Designing a nanobody against an OmpR/PhoB-type domain

How does a binder grip a surface where acidic loops lie beside greasy strands? Carboxylates are costly to bury without polar partners, while hydrophobic side chains reward a close nonpolar fit. This site, on an OmpR/PhoB-type domain-containing protein from Enterobacterales, presents both.

The target sequence: MENGLFGFIIDDDIQFDIANKRLTRISAVFPERSMIVGAVALNDVMVRFLKCLLTRVSKGEHTVSKETFLKEVWEDHNLVASSQQLWKTIRELKFKLTSIGLNQDFIINVGKVGYSLKIHTVTPLFYRLIS

The starting nanobody: QVQLVESGGGLVQAGGSLRLSCAASGFTGLILLMGWYRQAPGKEREFVAAIGVRSGRTYYADSVKGRFTISRDNAKNTVYLQMNSLKPEDTAVYYCAVLELGPENLTEYKTYWGQGTQVTVSS

Backbone model:
Amino acid sequence: MENGLFGFIIDDDIQFDIANKRLTRISAVFPERSMIVGAVALNDVMVRFLKCLLTRVSKGEHTVSKETFLKEVWEDHNLVASSQQLWKTIRELKFKLTSIGLNQDFIINVGKVGYSLKIHTVTPLFYRLIS
Amino acid sequence: QVQLVESGGGLVQAGGSLRLSCAASGFTGLILLMGWYRQAPGKEREFVAAIGVRSGRTYYADSVKGRFTISRDNAKNTVYLQMNSLKPEDTAVYYCAVLELGPENLTEYKTYWGQGTQVTVSS
């Protein structure tokens, strides 16, 4: 039985929590106490967008196509998809990322190919089955 | 069990160099950051340098920028601090530190500390 995907760590200091719909940034200076520098809540569409992007990046894909996002974020959830909605979602997500100290170029538009992360490492996180 | 073993401390003249190392073992969770703190007598422990285990990104206190270099062996959980152009102000006990995200859930962070290694810089 597969361990459940919980979220992702980006580089060493950004935690994406899928179930709680949250991005958090921890201090790069080792927090003896929890040194969350910032946290942002995400809506369902943003969570699905990030999950789609980060899952594929963690498997070695550099760029994720626009069509993939339209399918996985909207169409697979019985929602009407459009390029305008995708652009709006990315724009709003970038504002939230800026509030936790990330540059607006964290998510990069790769011309007519799709979207990617700026140079970052992505590590998927799974619950450990202990009981 | 978790172990952090520091080495490389000692006595050195001002302007000299030392290289500290810290070997980490026994972790079952995700190691995020490895680094160094220091504490001089009568002072609070202060941050020196850290390196992201996956990203390789480095972080330095302003007081050591340009003089100290943190690095990590890709094949090992061993972190190094190359300390150049040492000053008497650098005299302290240097502690290895490791930030772990706990193996049982993603919200539990834990910091582990080594026993410390003495660095003494004479004028």

Residues are numbered sequentially along each chain, without an antibody numbering scheme, and every swap is in the binder. All structures and outcomes here are computed, and none has been checked by experiment.

1. What happens with R54K+R57M in CDR2? Predicted affinity falls, and the starting design stays. Binder R54 had hydrogen bonds to the target's D12 and T123, and R57 had salt bridges to its D11 and D13. The variant cannot be placed reliably on the target, so neither swap can be singled out.

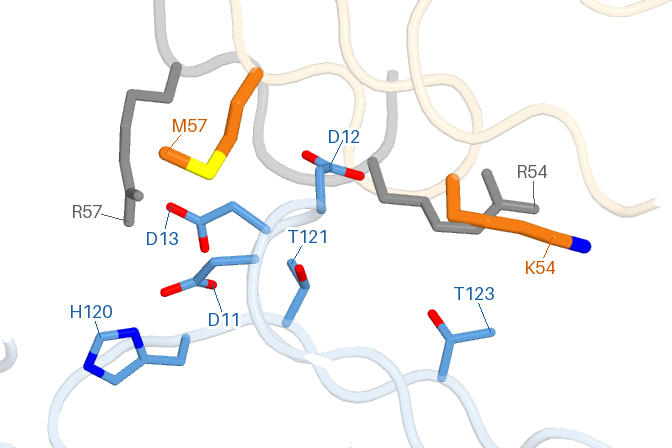
R54K+R57M near target D11, D12, D13 and T123, with old side chains gray, new ones orange and target residues blue. Only one of the repeated predictions is pictured each time, with dashes for its possible hydrogen bonds; the text counts only contacts that most of the models share.

2. How does T28K+L106G+Y109F fare? It is predicted to be tolerated, with no real gain, and is not kept. In CDR3, glycine gives up the leucine's packing against target F6 and L125, while phenylalanine loses a hydrogen bond to target Q15 but still meets I26. A new backbone hydrogen bond from K28 in CDR1 to target R128 may compensate.

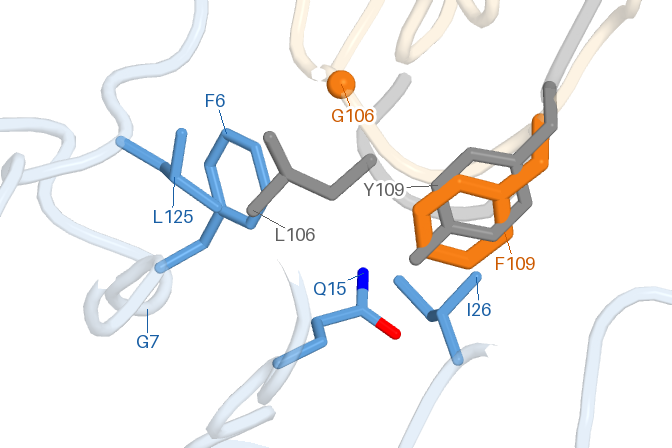
Y109F+L106G near target F6, Q15, I26 and L125.

3. What about R57I+V98F+E100N? Predicted affinity rises sharply, making this the best design so far. Position 57 trades its salt bridges for packing against target D11 and H120, and leaves behind a likely repulsion from target R25. Binder R54 gains a salt bridge to target D12. In CDR3, F98 only grazes the target and N100 makes no lasting contact, so I57 is the plausible contributor, though it is not tested alone.

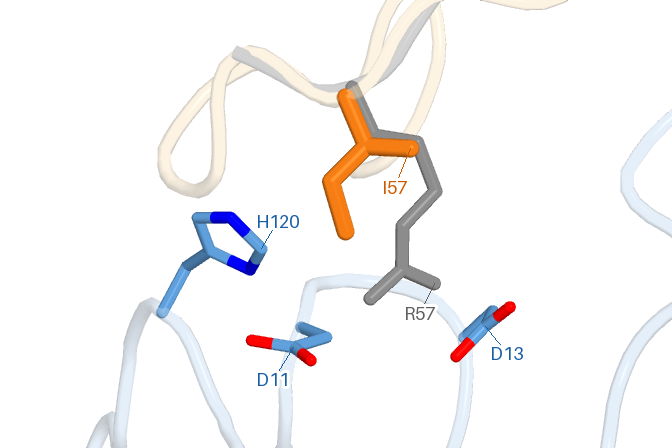
R57I near target D11, D13 and H120.

4. Where does L33N+R54L+L106I lead? It gives a much poorer predicted binder and is dropped. N33 in CDR1 exchanges packing on target F30 for a hydrogen bond to the backbone of A28, and I106 touches more of the target than leucine did. L54 cannot keep the salt bridge to target D12, a loss that may outweigh the added contacts.

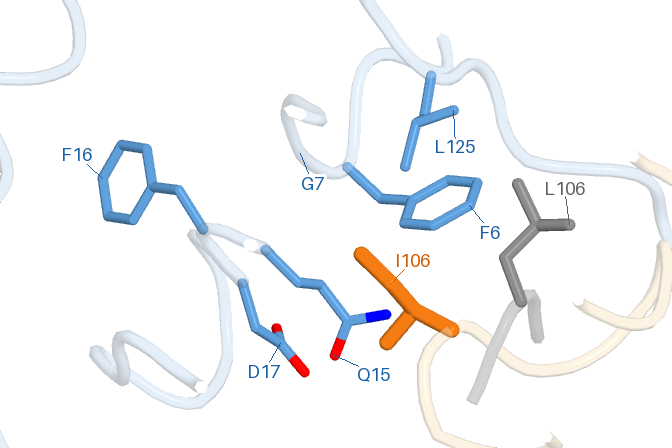
L106I near target F6, Q15, D17 and L125.

5. What comes of G56R+L101N? Predicted affinity is lower, so neither swap stays. Position 56 in CDR2 only brushes target D12, before and after. In CDR3, asparagine gains a hydrogen bond to target Q15 but gives up the leucine's contact with I9, suggesting that nonpolar cover is worth more here.

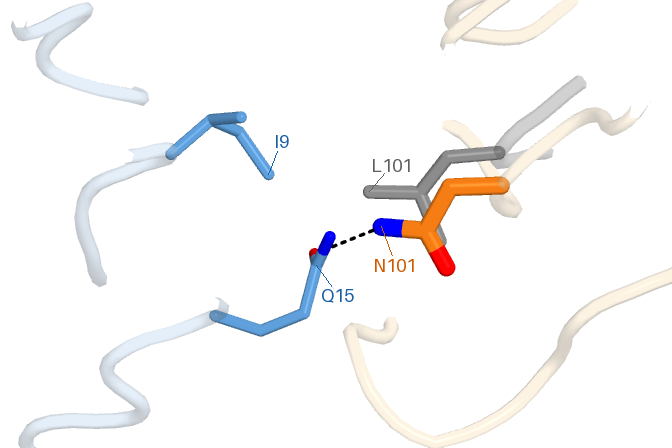
L101N near target I9 and Q15.

6. What does L32H+I57N do? The pair is predicted to be severely damaging and is discarded. Binder L32 in CDR1 lay lightly against target I9, D12 and I26, and I57 rested on D11 and H120. Both become polar, but the model finds no dependable arrangement of the complex, so the cause remains uncertain.

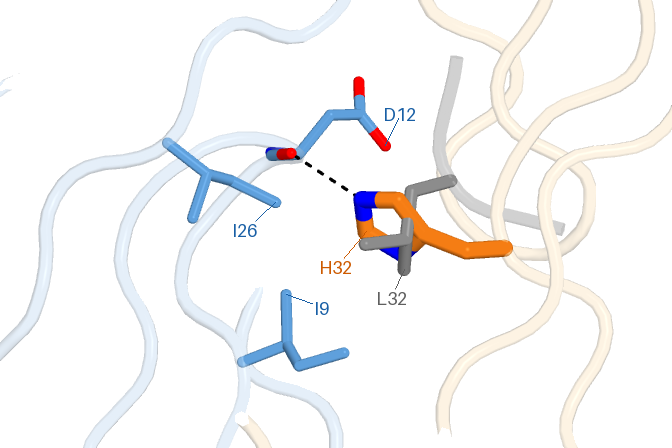
L32H near target I9, D12 and I26.

7. How about G56Q+T111I? Predicted affinity is essentially unchanged, and the best design so far stands. Glutamine, like glycine, scarcely reaches target D12. In CDR3, isoleucine keeps the threonine's contact with target F30 and exchanges P31 for M35, apparently an even trade.

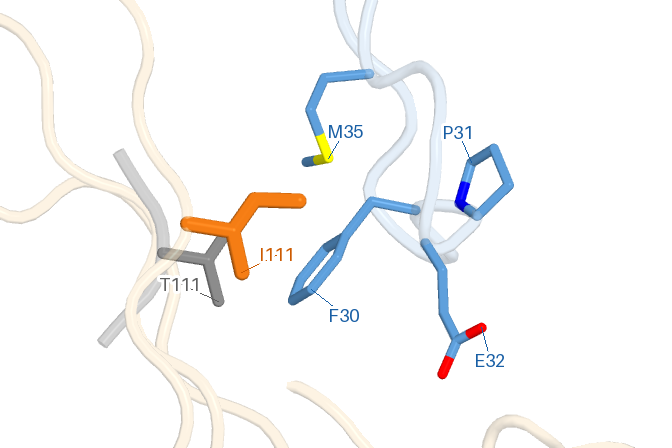
T111I near target F30, P31 and M35.

8. What follows from L33K+P103R? Predicted affinity is higher, and both swaps are carried forward. The leucine rested on target F30; lysine keeps that contact, reaches D12, forms a salt bridge with D13 and hydrogen-bonds to the backbone of S27. A long, positive side chain seems well suited to this acidic loop. In CDR3, R103 adds packing against target R128, despite their like charges, so it may share the credit.

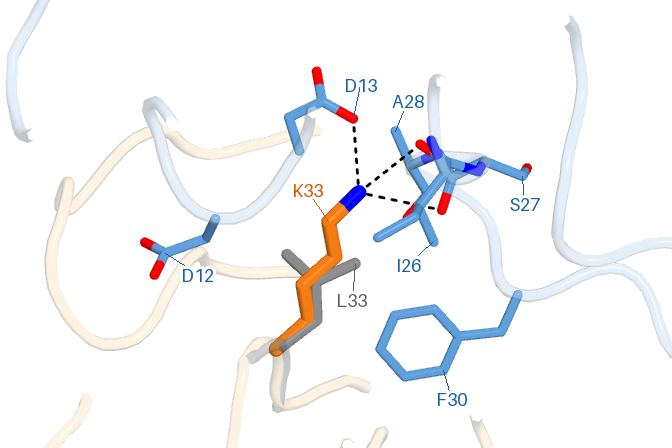
L33K near target D12, D13, S27 and F30.

9. And K33I+G35I+T107F? This is a poorer predicted binder, and it is set aside. I35, in CDR1, now meets target A28, and F107, in CDR3, covers F6, Q15, D17 and L125, where the old residues made only glancing contact. But I33 loses the lysine's salt bridge and hydrogen bond and hardly reaches the acidic loop, which may explain the decline.

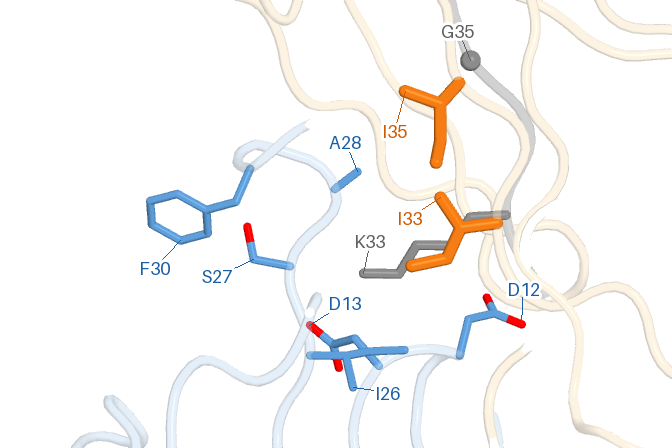
K33I+G35I near target D12, D13, S27 and A28.

10. What is the effect of K33F+L99I? The pair is predicted to be advantageous and becomes the best design so far. Phenylalanine also forfeits the salt bridge, but spreads across target D12, D13, I26 and A28. In CDR3, I99 keeps target M35 and moves from F30 to A28 and P31. Reach, more than charge, may be what position 33 needs.

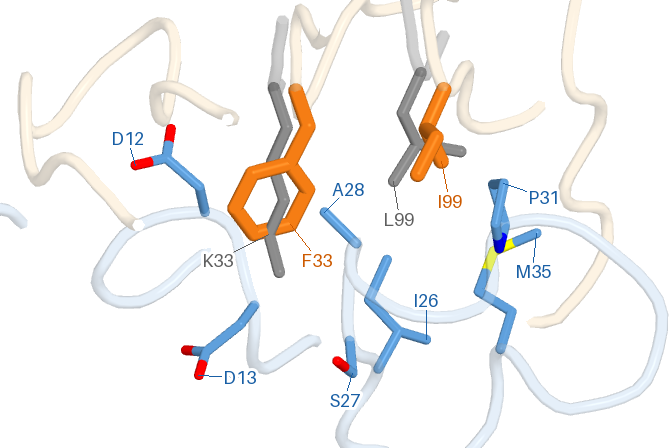
K33F+L99I near target D12, D13, I26, A28, P31 and M35.

11. How does L32A+L106W compare? Predicted affinity falls steeply, and the variant is rejected. Alanine is too short to keep the leucine's contact with target I9. Tryptophan retains target F6 and L125, loses D17 and adds I9, Q15 and F16. Its bulk may shift the binder, since contacts with target A28 and R128 weaken elsewhere.

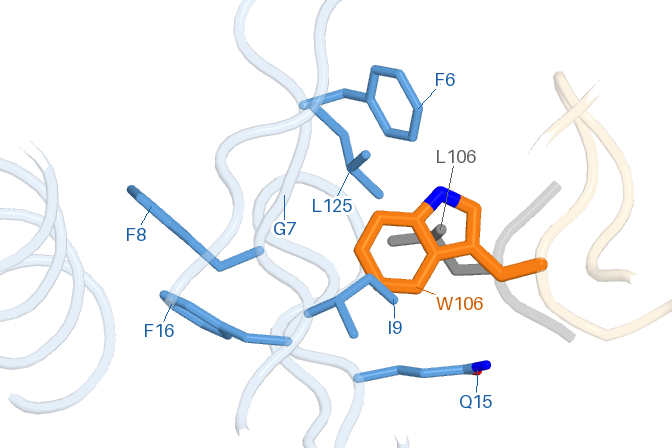
L106W near target F6, I9, Q15, F16 and L125.

12. What happens with R54S+I57R+Y109L? Predicted affinity is far lower, so nothing is kept. S54 preserves the backbone hydrogen bond to target D12 but leaves I9 and T123 for T121. R57 loses the isoleucine's packing without recovering its original salt bridges. L109 holds target I26 and M35 but gives up the tyrosine's contacts with Q15, T24 and I36. Any of these losses could matter.

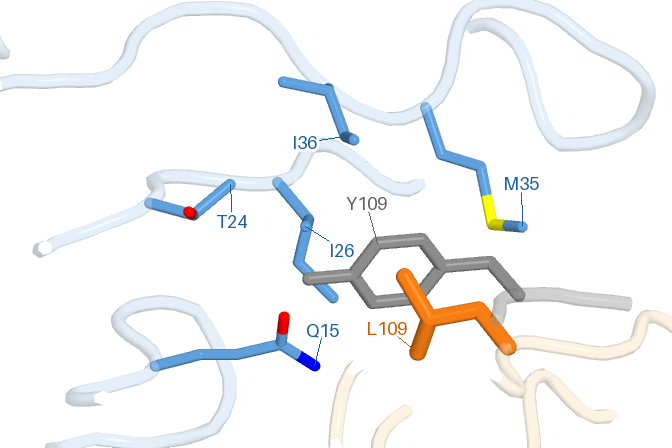
Y109L near target Q15, T24, I26, M35 and I36.

13. What does L32R+S55N bring? It is predicted to be strongly damaging and is not adopted. R32 still touches target I9 and adds hydrogen bonds to Q15 and the backbone of D12, while N55 in CDR2 loses the serine's side-chain hydrogen bond to D12. That loss, or the cost of burying a charge beside I9, could outweigh the new bonds.

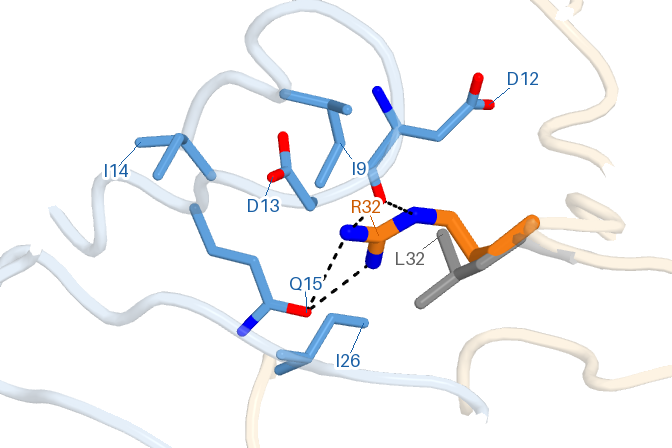
L32R near target I9, D12, Q15 and I26.

14. Where does S55H+L106V leave the design? The result is a far poorer predicted binder, and it is passed over. Histidine, like asparagine, keeps the backbone hydrogen bond to target D12 but loses the side-chain one, hinting that serine's small hydroxyl fits particularly well. The shorter V106 gains target Q15 but no longer reaches L125.

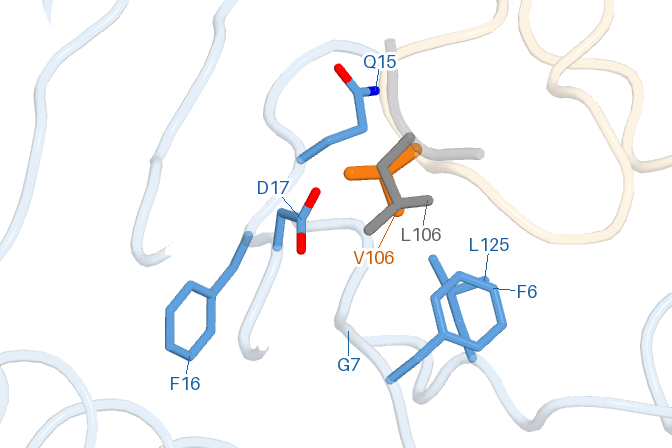
L106V near target F6, Q15, D17 and L125.

15. What about I57R+L101Y? Predicted affinity falls a long way, and the best design so far remains. Arginine again gives up target D11 and H120 and finds no steady partner. Tyrosine leaves target I9 for F6 and L125, so both swaps abandon contacts that aliphatic side chains seem to make well.

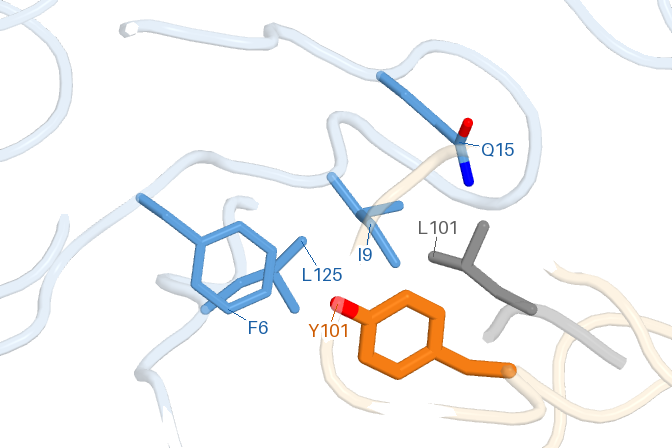
L101Y near target F6, I9 and L125.

16. How does L101N+T111E fare? Predicted affinity is much lower, and both swaps are discarded. N101 again loses target I9, this time only skimming Q15. Binder T111 had packed against target P31 and hydrogen-bonded to its backbone. Glutamate hardly touches that proline, and its charge is probably unwelcome near target E32.

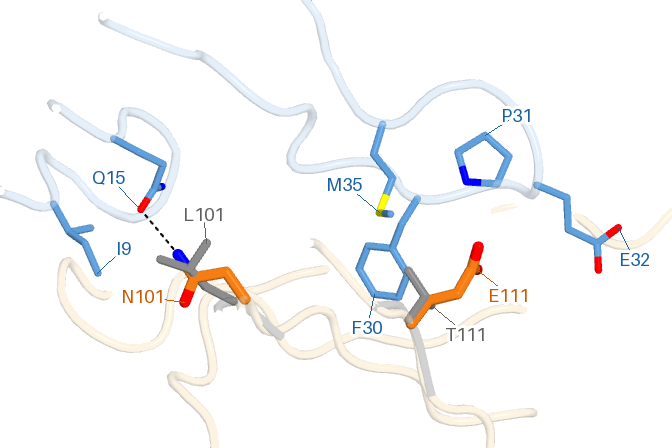
T111E+L101N near target I9, Q15, P31 and E32.

17. What comes of A50M+T111W? The pair is predicted to be damaging and is not retained. M50 in CDR2 presses on target A28, which alanine only brushed. W111 covers target A28, P31 and M35 but loses the threonine's hydrogen bond. Binder F47 and I99 lose contacts on the same loop, suggesting crowding.

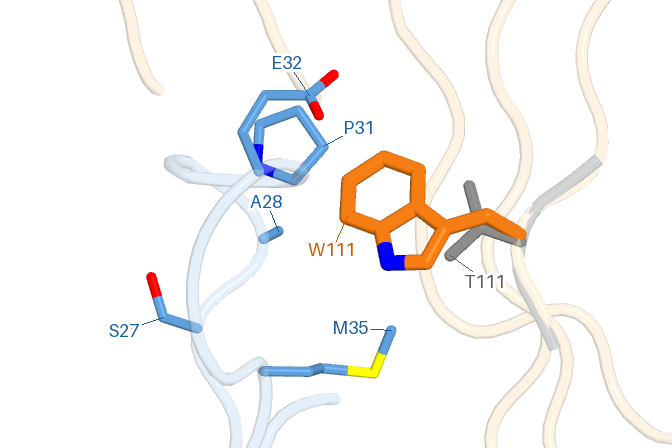
T111W near target A28, P31 and M35.

The best design overall is variant 10, which carries L33F+R57I+V98F+L99I+E100N+P103R relative to the start. Its predicted affinity is far higher, and its interface is modelled with confidence.

The final sequence: QVQLVESGGGLVQAGGSLRLSCAASGFTGLILFMGWYRQAPGKEREFVAAIGVRSGITYYADSVKGRFTISRDNAKNTVYLQMNSLKPEDTAVYYCAFINLGRENLTEYKTYWGQGTQVTVSS

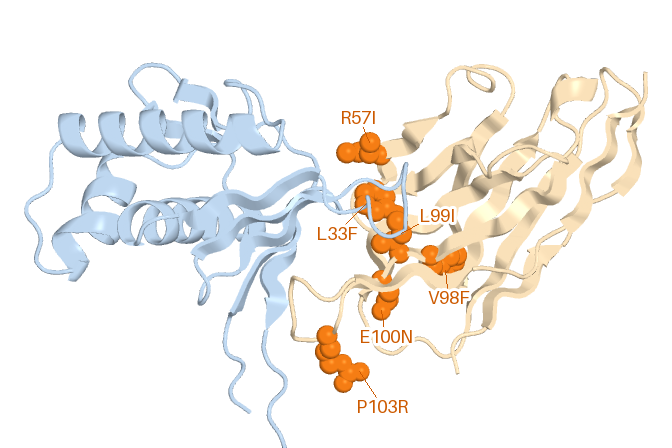
The whole final complex, with the target pale blue, the binder pale orange and side chains that differ from the start as orange spheres.

So what does this target want? Because the swaps come in groups, each preference is an inference. Around the target's acidic loop, D11 to D13, the predictions favor close fit and hydrogen bonds over added positive charge: a far-reaching side chain at binder position 33, with phenylalanine in the best design, along with R54, the hydroxyl of S55 and a branched, nonpolar I57.

Over target I9, the predictions favor leucines at binder positions 32 and 101. An aromatic residue at 109 suits target Q15 and I26, while I99 and a compact, uncharged residue at 111 suit P31 and M35. Leucine is the safest choice at 106, against target F6 and L125, although glycine is tolerated in one combination.

The predictions argue against polar replacements at 32, 57 and 101, against replacing R54 or S55, and against glutamate or tryptophan at 111. They also warn against bulk added simply to touch more of the target, since new contacts often come with the loss of existing ones.